# Designing a minibinder against a quinol monooxygenase from *Mycobacterium malmoense*

The target is a putative quinol monooxygenase from *Mycobacterium malmoense*; the sequence used may be one domain of it.

Target sequence: MPVTVLLELRLKPEAVPAARDIMRRALQDTRAFAGNLGTDVLVDQDDEAHWIINELWETVEHDEAYRKFRAGEGRLTELPLLLAAPPVKTRYVTTDV

Starting binder, 63 residues: MLSDYTAKEIRAMSYDEFIDLALAFFKEIMSKGGGEASKYANLTKDEFRDEYDSEYEAVDEIQ

Predicted starting complex, target first:
Amino acid sequence: MPVTVLLELRLKPEAVPAARDIMRRALQDTRAFAGNLGTDVLVDQDDEAHWIINELWETVEHDEAYRKFRAGEGRLTELPLLLAAPPVKTRYVTTDV
Amino acid sequence: MLSDYTAKEIRAMSYDEFIDLALAFFKEIMSKGGGEASKYANLTKDEFRDEYDSEYEAVDEIQ
């Protein structure tokens, strides 16, 4: 069953230009990773330093394999330096409403 | 510069070596972002490490 992951980022304002470049490179790997069905970066219209990374995965297991990659050889060591607050990750399934 | 290293290479560094690189990277990106670039110019290694330790634990849990 497909899942949607929303990763909320609150960036330091000074870091926004660097975050664009760093995330552009990082998301190439994300979009190429097994089971990724698409990944979008959403920017809050009222706050350019408030982002949502919207990721769609074929299954929970694909998301979990991707997270293992990011915990190891795919670690984004620059990302903690860009943030003003801890990121928030939430996972969803689509429902019939 | 921190961006020149892979995650594997970074994990192989001593923590002290990593903090030197991370601080230099941090100062560079903050100065290029404009605004209050001088705000971080005099940030000491000890001050940076204390802040980084706090923030990294939270991010590592989610990443």

Every structure and every outcome below was computed, with a model's own interface score standing in for binding; nothing was measured, and whether any of these designs really binds is unknown.

## Helix 2 opposite Leu81

Step 1 tried A22D. The variant was less likely to bind, by the model, so the starting design stayed the best design so far. Ala22 lies on the binder's second helix, where it made only slight contact with the target's Leu81. With Asp22 in its place, the model could not settle on a trustworthy arrangement for the side chain. A likely reason is charge: an acidic group gains little from a greasy leucine.

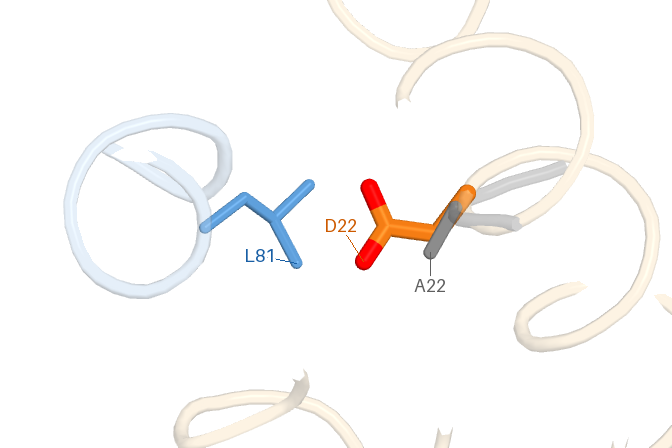
A22D laid onto the earlier design's pose, with the old side chain in gray, the new one in orange and the target's Leu81 in blue. Here and below, any dashes link polar atoms that lie close in one sampled model; the discussion ignores those that don't recur across predictions.

Step 2 tried F25M, one helical turn further along. This substitution made binding more likely, by the model, and it was carried forward. Met25 touched the same two target residues as Phe25 had, Glu78 and Leu81, so its own contacts don't explain the gain. The surroundings did shift. Binder residues Phe18, Phe26 and Ile29 picked up contacts with the target's Thr77, Leu81 and Ala15 respectively, while the binder's Glu55 lost its salt bridge with the target's Lys12. The extra nonpolar contact may have outweighed that loss.

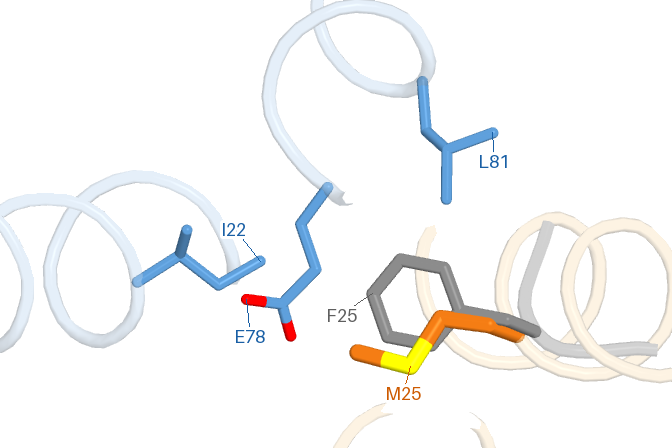
F25M, shown with the target's Ile22, Glu78 and Leu81.

## Helices 3 and 2 on either side of Lys12

Step 3 tried E55N, on the binder's third helix. The model rated the new design far more likely to bind, and Asn55 was kept. Before the change, Glu55 rested against the target's Pro80. Asn55 kept that contact, added one with Leu83, and its side chain hydrogen-bonded to the backbone of both residues. Nearby, the binder's Glu51 formed a salt bridge with Lys12. There were losses too: Arg11 gave up a salt bridge with the target's Glu73, and Ile29 let go of Leu81 and Leu82. The new hydrogen bonds probably account for much of the gain, since a neutral amide is well suited to pairing with polar backbone groups.

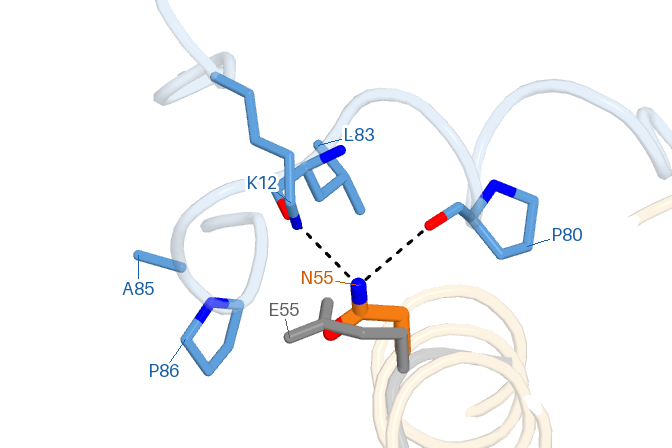
E55N, shown with the target's Lys12, Pro80, Leu83, Ala85 and Pro86.

Step 4 tried M30F, near the end of helix 2. The result was far less likely to bind, by the model, and Met30 stayed. That methionine lay against the target's Lys12, Glu14 and Ala15, a mixed patch of charged and small residues. For Phe30 the model gave no placement worth relying on. Both side chains are nonpolar, so the trouble may lie in size and shape: a rigid ring is harder to fit than a flexible methionine.

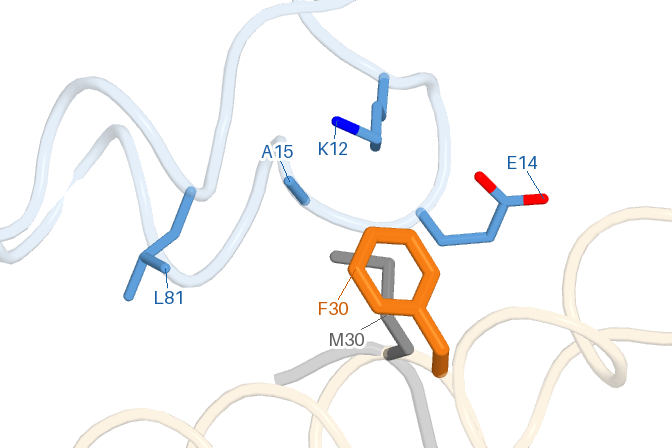
M30F, shown with the target's Lys12, Glu14, Ala15 and Leu81.

## The chain end and the Thr77 to Leu81 stretch

Step 5 tried Q63W, at the binder's last residue. The model judged it less likely to bind, and Gln63 was retained. On paper the tryptophan did much more. Gln63 had touched only the target's Arg70, whereas Trp63 kept that contact and also reached Leu7, Leu9, Met23, Leu76 and Leu79, with its backbone hydrogen-bonding to Arg67. The one recorded loss was between the binder's Val59 and the target's Pro87. These contacts don't explain the poorer prediction, a reminder that a longer list of neighbors is not the same as a better interface.

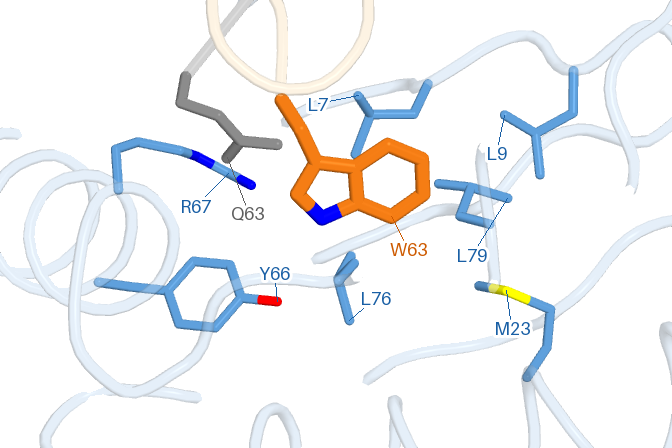
Q63W, shown with the target's Leu7, Leu9, Met23, Tyr66, Arg67, Leu76 and Leu79.

Step 6 tried L2D/A7E/Y52P together. The triple variant was far less likely to bind, by the model, and none of the three was kept. Leu2, in the loop at the start of the binder, had touched the target's Glu78; Ala7, on helix 1, had sat close to the target's Glu73. Tyr52, on helix 3, had rested on the target's Pro80 and Leu81 while its side chain hydrogen-bonded to the backbone of Thr77. None of the replacements was placed with confidence. Two new acids near target glutamates and a proline within a helix are all plausible causes, but this step cannot say which mattered most.

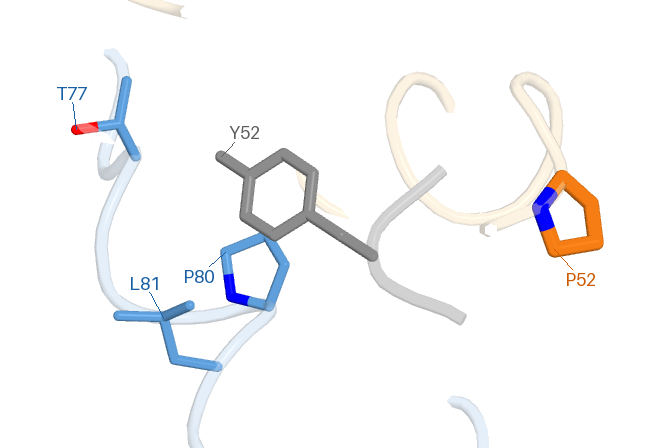
Y52P laid onto the earlier design's pose, shown with the target's Thr77, Pro80 and Leu81.

## Ile29, Phe48 and the leucines

Step 7 tried I29E, on helix 2. By the model, the change left the binder far less likely to bind, and Ile29 remained. The isoleucine had nestled against the target's Ala15 and Ala18. Glu29 could not be placed reliably there. The simplest inference is that a charged side chain finds no partner among alanines and pays for leaving water.

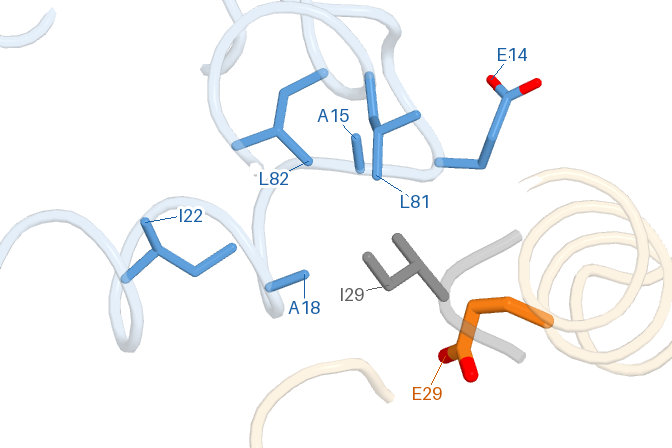
I29E, shown with the target's Glu14, Ala15, Ala18, Ile22, Leu81 and Leu82.

Step 8 tried F48L, on helix 3. It came out far less likely to bind, by the model, so Phe48 stayed. Both the phenylalanine and the leucine touched the target's Leu81. The variant even gained contacts elsewhere: the binder's Ala22 with Leu81, Tyr40 with Glu14, and Val59 with Pro80. The listed contacts therefore don't explain the drop, though the smaller leucine may fill the space less well.

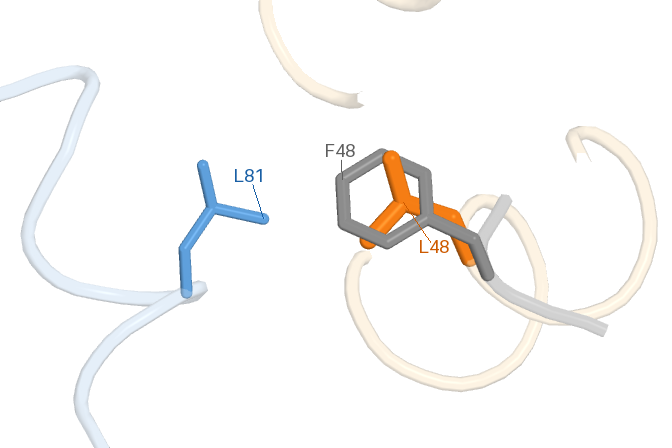
F48L, shown with the target's Leu81.

Step 9 tried A22V/E36Q/K39R. The model considered this combination far less likely to bind, and all three substitutions were dropped. Val22 made fuller contact with the target's Leu81 than Ala22 had. Glu36, in the loop after helix 2, had sat near the target's Glu14, which carries the same charge; Gln36 removed that clash of charges but made no steady contact of its own. Arg39 preserved the salt bridge that Lys39 made with Glu14. Elsewhere, Val59 gained Pro80 and Phe18 lost Thr77. Nothing here accounts for so large a fall, and the blame cannot be divided.

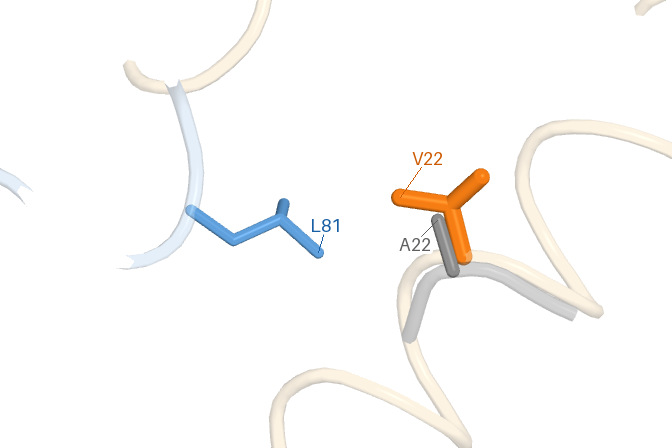
A22V, shown with the target's Leu81.

Step 10 tried I29W. It was predicted far less likely to bind, and Ile29 again stayed in the best design so far. Trp29 kept the target's Ala18, lost Ala15, and reached Ile22, Leu81 and Leu82. Ala22 also gained contact with Leu81. In exchange, the binder's Met25 lost both Glu78 and Leu81, and Phe26 lost Leu81. One reading is that the bulky tryptophan took space its neighbors had been using.

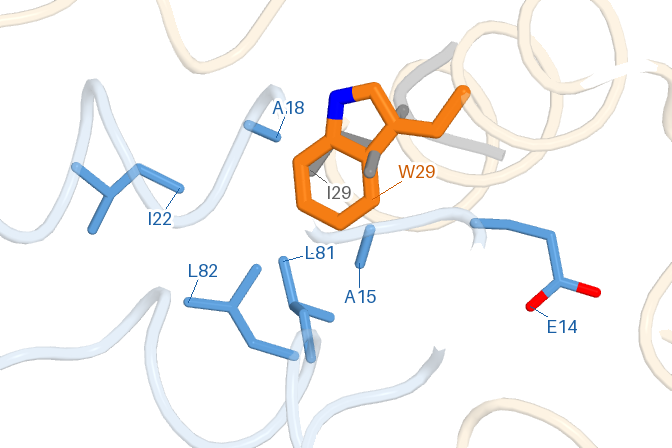
I29W, shown with the target's Glu14, Ala15, Ala18, Ile22, Leu81 and Leu82.

## Helix 3 from Arg75 to Leu81

Step 11 tried Y56W. The model saw practically no difference in the likelihood of binding, and Tyr56 was kept. The tyrosine touched the target's Arg75 and Pro80 and hydrogen-bonded to Arg75. Trp56 held on to both neighbors and added Leu76, but the hydrogen bond was gone. The added nonpolar contact may roughly have offset the lost polar one.

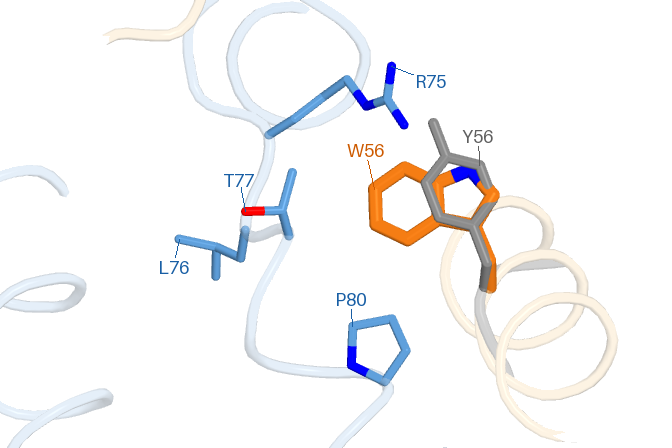
Y56W, shown with the target's Arg75, Leu76, Thr77 and Pro80.

Step 12 tried F48Y. By the model, this variant was far less likely to bind, and Phe48 held its place. Tyr48 still touched Leu81, and no other contact was recorded as changing. The only chemical difference is a hydroxyl group, which may be poorly accommodated beside a nonpolar leucine.

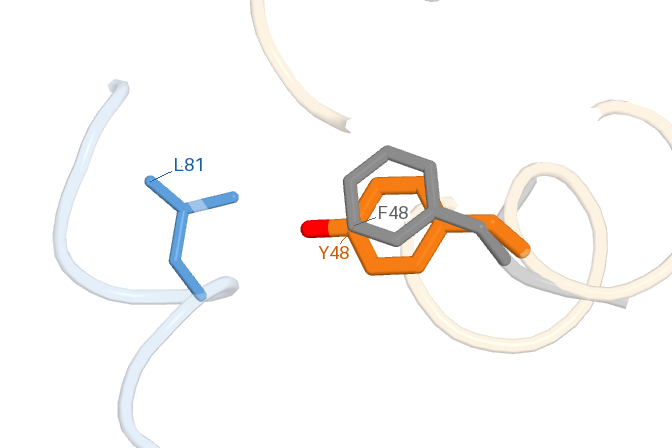
F48Y, shown with the target's Leu81.

Step 13 tried F48W. Binding was again predicted to be far less likely, and the substitution was not adopted. Trp48 kept the contact with Leu81, while the binder's Met30 lost its contact with the target's Lys12. The larger ring system may have crowded the interface, though the contacts show only that one loss.

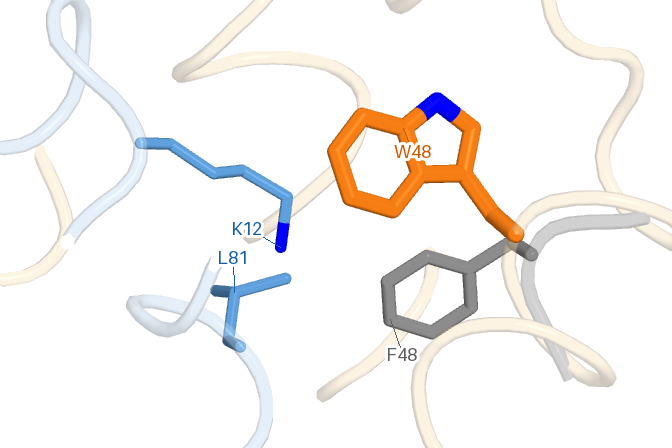
F48W, shown with the target's Lys12 and Leu81.

## Helix 2, the loop and helix 3 together

Step 14 tried M25F/A37P/E51M. The combination was more likely to bind, by the model, and all three substitutions were carried forward. Phe25, the residue found in the starting design, touched the target's Glu78 and Leu81 as Met25 had, and added Ile22. Position 37, in the loop between helices 2 and 3, had no steady target contact as alanine or as proline. Met51 gave up Glu51's salt bridge with Lys12 and kept only a slight contact there. Elsewhere, the side chain of Arg11 gained a hydrogen bond to the backbone of Glu73, and Ile29 lost Ala15. With three changes made at once, the gain cannot be credited to any one of them.

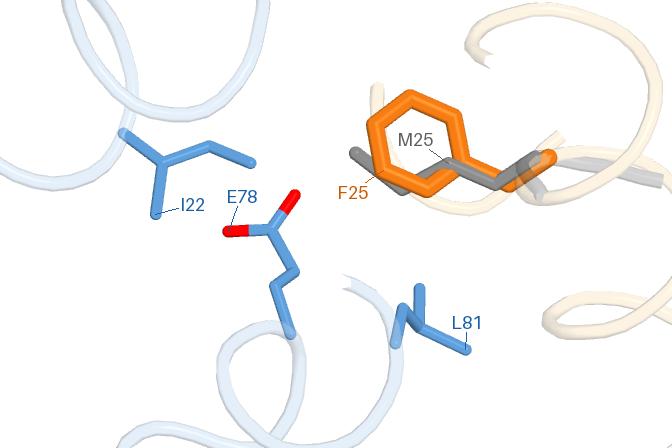
M25F, shown with the target's Ile22, Glu78 and Leu81.

Step 15 tried N55T. The model put this variant far lower in its likelihood of binding, and Asn55 remained. Thr55 still touched Pro80, but both side-chain hydrogen bonds, to the backbone of Pro80 and of Leu83, disappeared. Other binder contacts were lost as well: Arg11 with Glu73, Phe25 with Ile22, and Tyr52's hydrogen bond to Thr77. Ile10 gained Thr77 and Val59 gained Pro80. The likeliest reason is that threonine, smaller and without an amide, could not replace asparagine's hydrogen bonds.

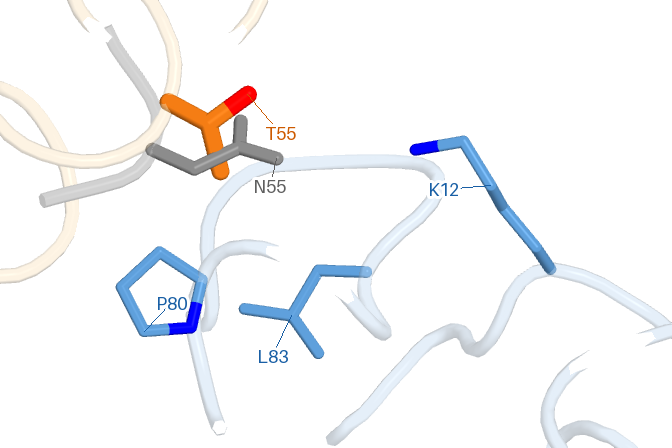
N55T, shown with the target's Lys12, Pro80 and Leu83.

Step 16 tried Y52R. It was far less likely to bind, by the model, and Tyr52 was kept. The tyrosine combined contact with the target's Pro80 and Leu81 with a hydrogen bond to the backbone of Thr77. Arg52 had no dependable placement. A charged, non-aromatic chain is probably a poor substitute on this largely nonpolar ground.

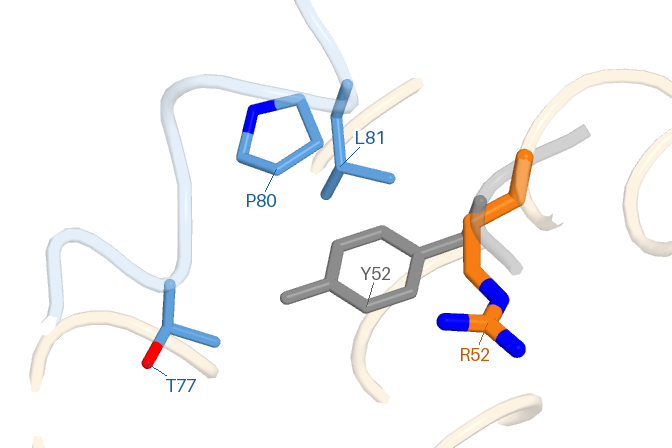
Y52R, shown with the target's Thr77, Pro80 and Leu81.

## The final design

The overall best was the design from step 14, predicted far more likely to bind than the start. It differs from the start by Pro37, Met51 and Asn55; position 25 is phenylalanine in both.

Final binder: MLSDYTAKEIRAMSYDEFIDLALAFFKEIMSKGGGEPSKYANLTKDEFRDMYDSNYEAVDEIQ

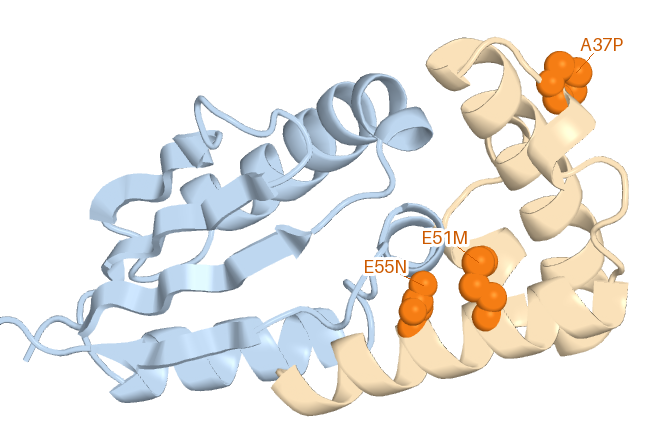
The whole final complex, with the target in pale blue, the binder in pale orange, and the side chains that differ from the start as orange spheres.

## What this target wants from a binder

The predictions favor a mostly nonpolar surface across the target's Pro80 and Leu81, with a few well-placed polar groups. Position 48 calls for phenylalanine: leucine, tyrosine and tryptophan all fared far worse, although each still touched Leu81. Position 52 favors tyrosine, which pairs nonpolar contact with a hydrogen bond to the target's backbone; arginine did far worse there, and proline did too, though in company with other changes.

Position 55 gave the clearest lesson. Asparagine, hydrogen-bonding to the backbone of Pro80 and Leu83, was strongly preferred over both glutamate and threonine. On helix 2, position 29 favors isoleucine over a charged glutamate or a bulky tryptophan, and position 30 favors methionine over phenylalanine. At position 22, small alanine is safer than aspartate; valine is doubtful, having been tried only alongside other changes.

Some positions are more open. Tyrosine and tryptophan looked equivalent at 56. At 25, methionine beat phenylalanine in one setting, yet phenylalanine returned within a better combination, so either may serve. The value of Pro37 and Met51 is unproven individually. At the chain end, glutamine was preferred to a tryptophan with many more contacts.

What to avoid, on these predictions, is charge against the target's alanines and leucines, and added bulk where the fit is already close.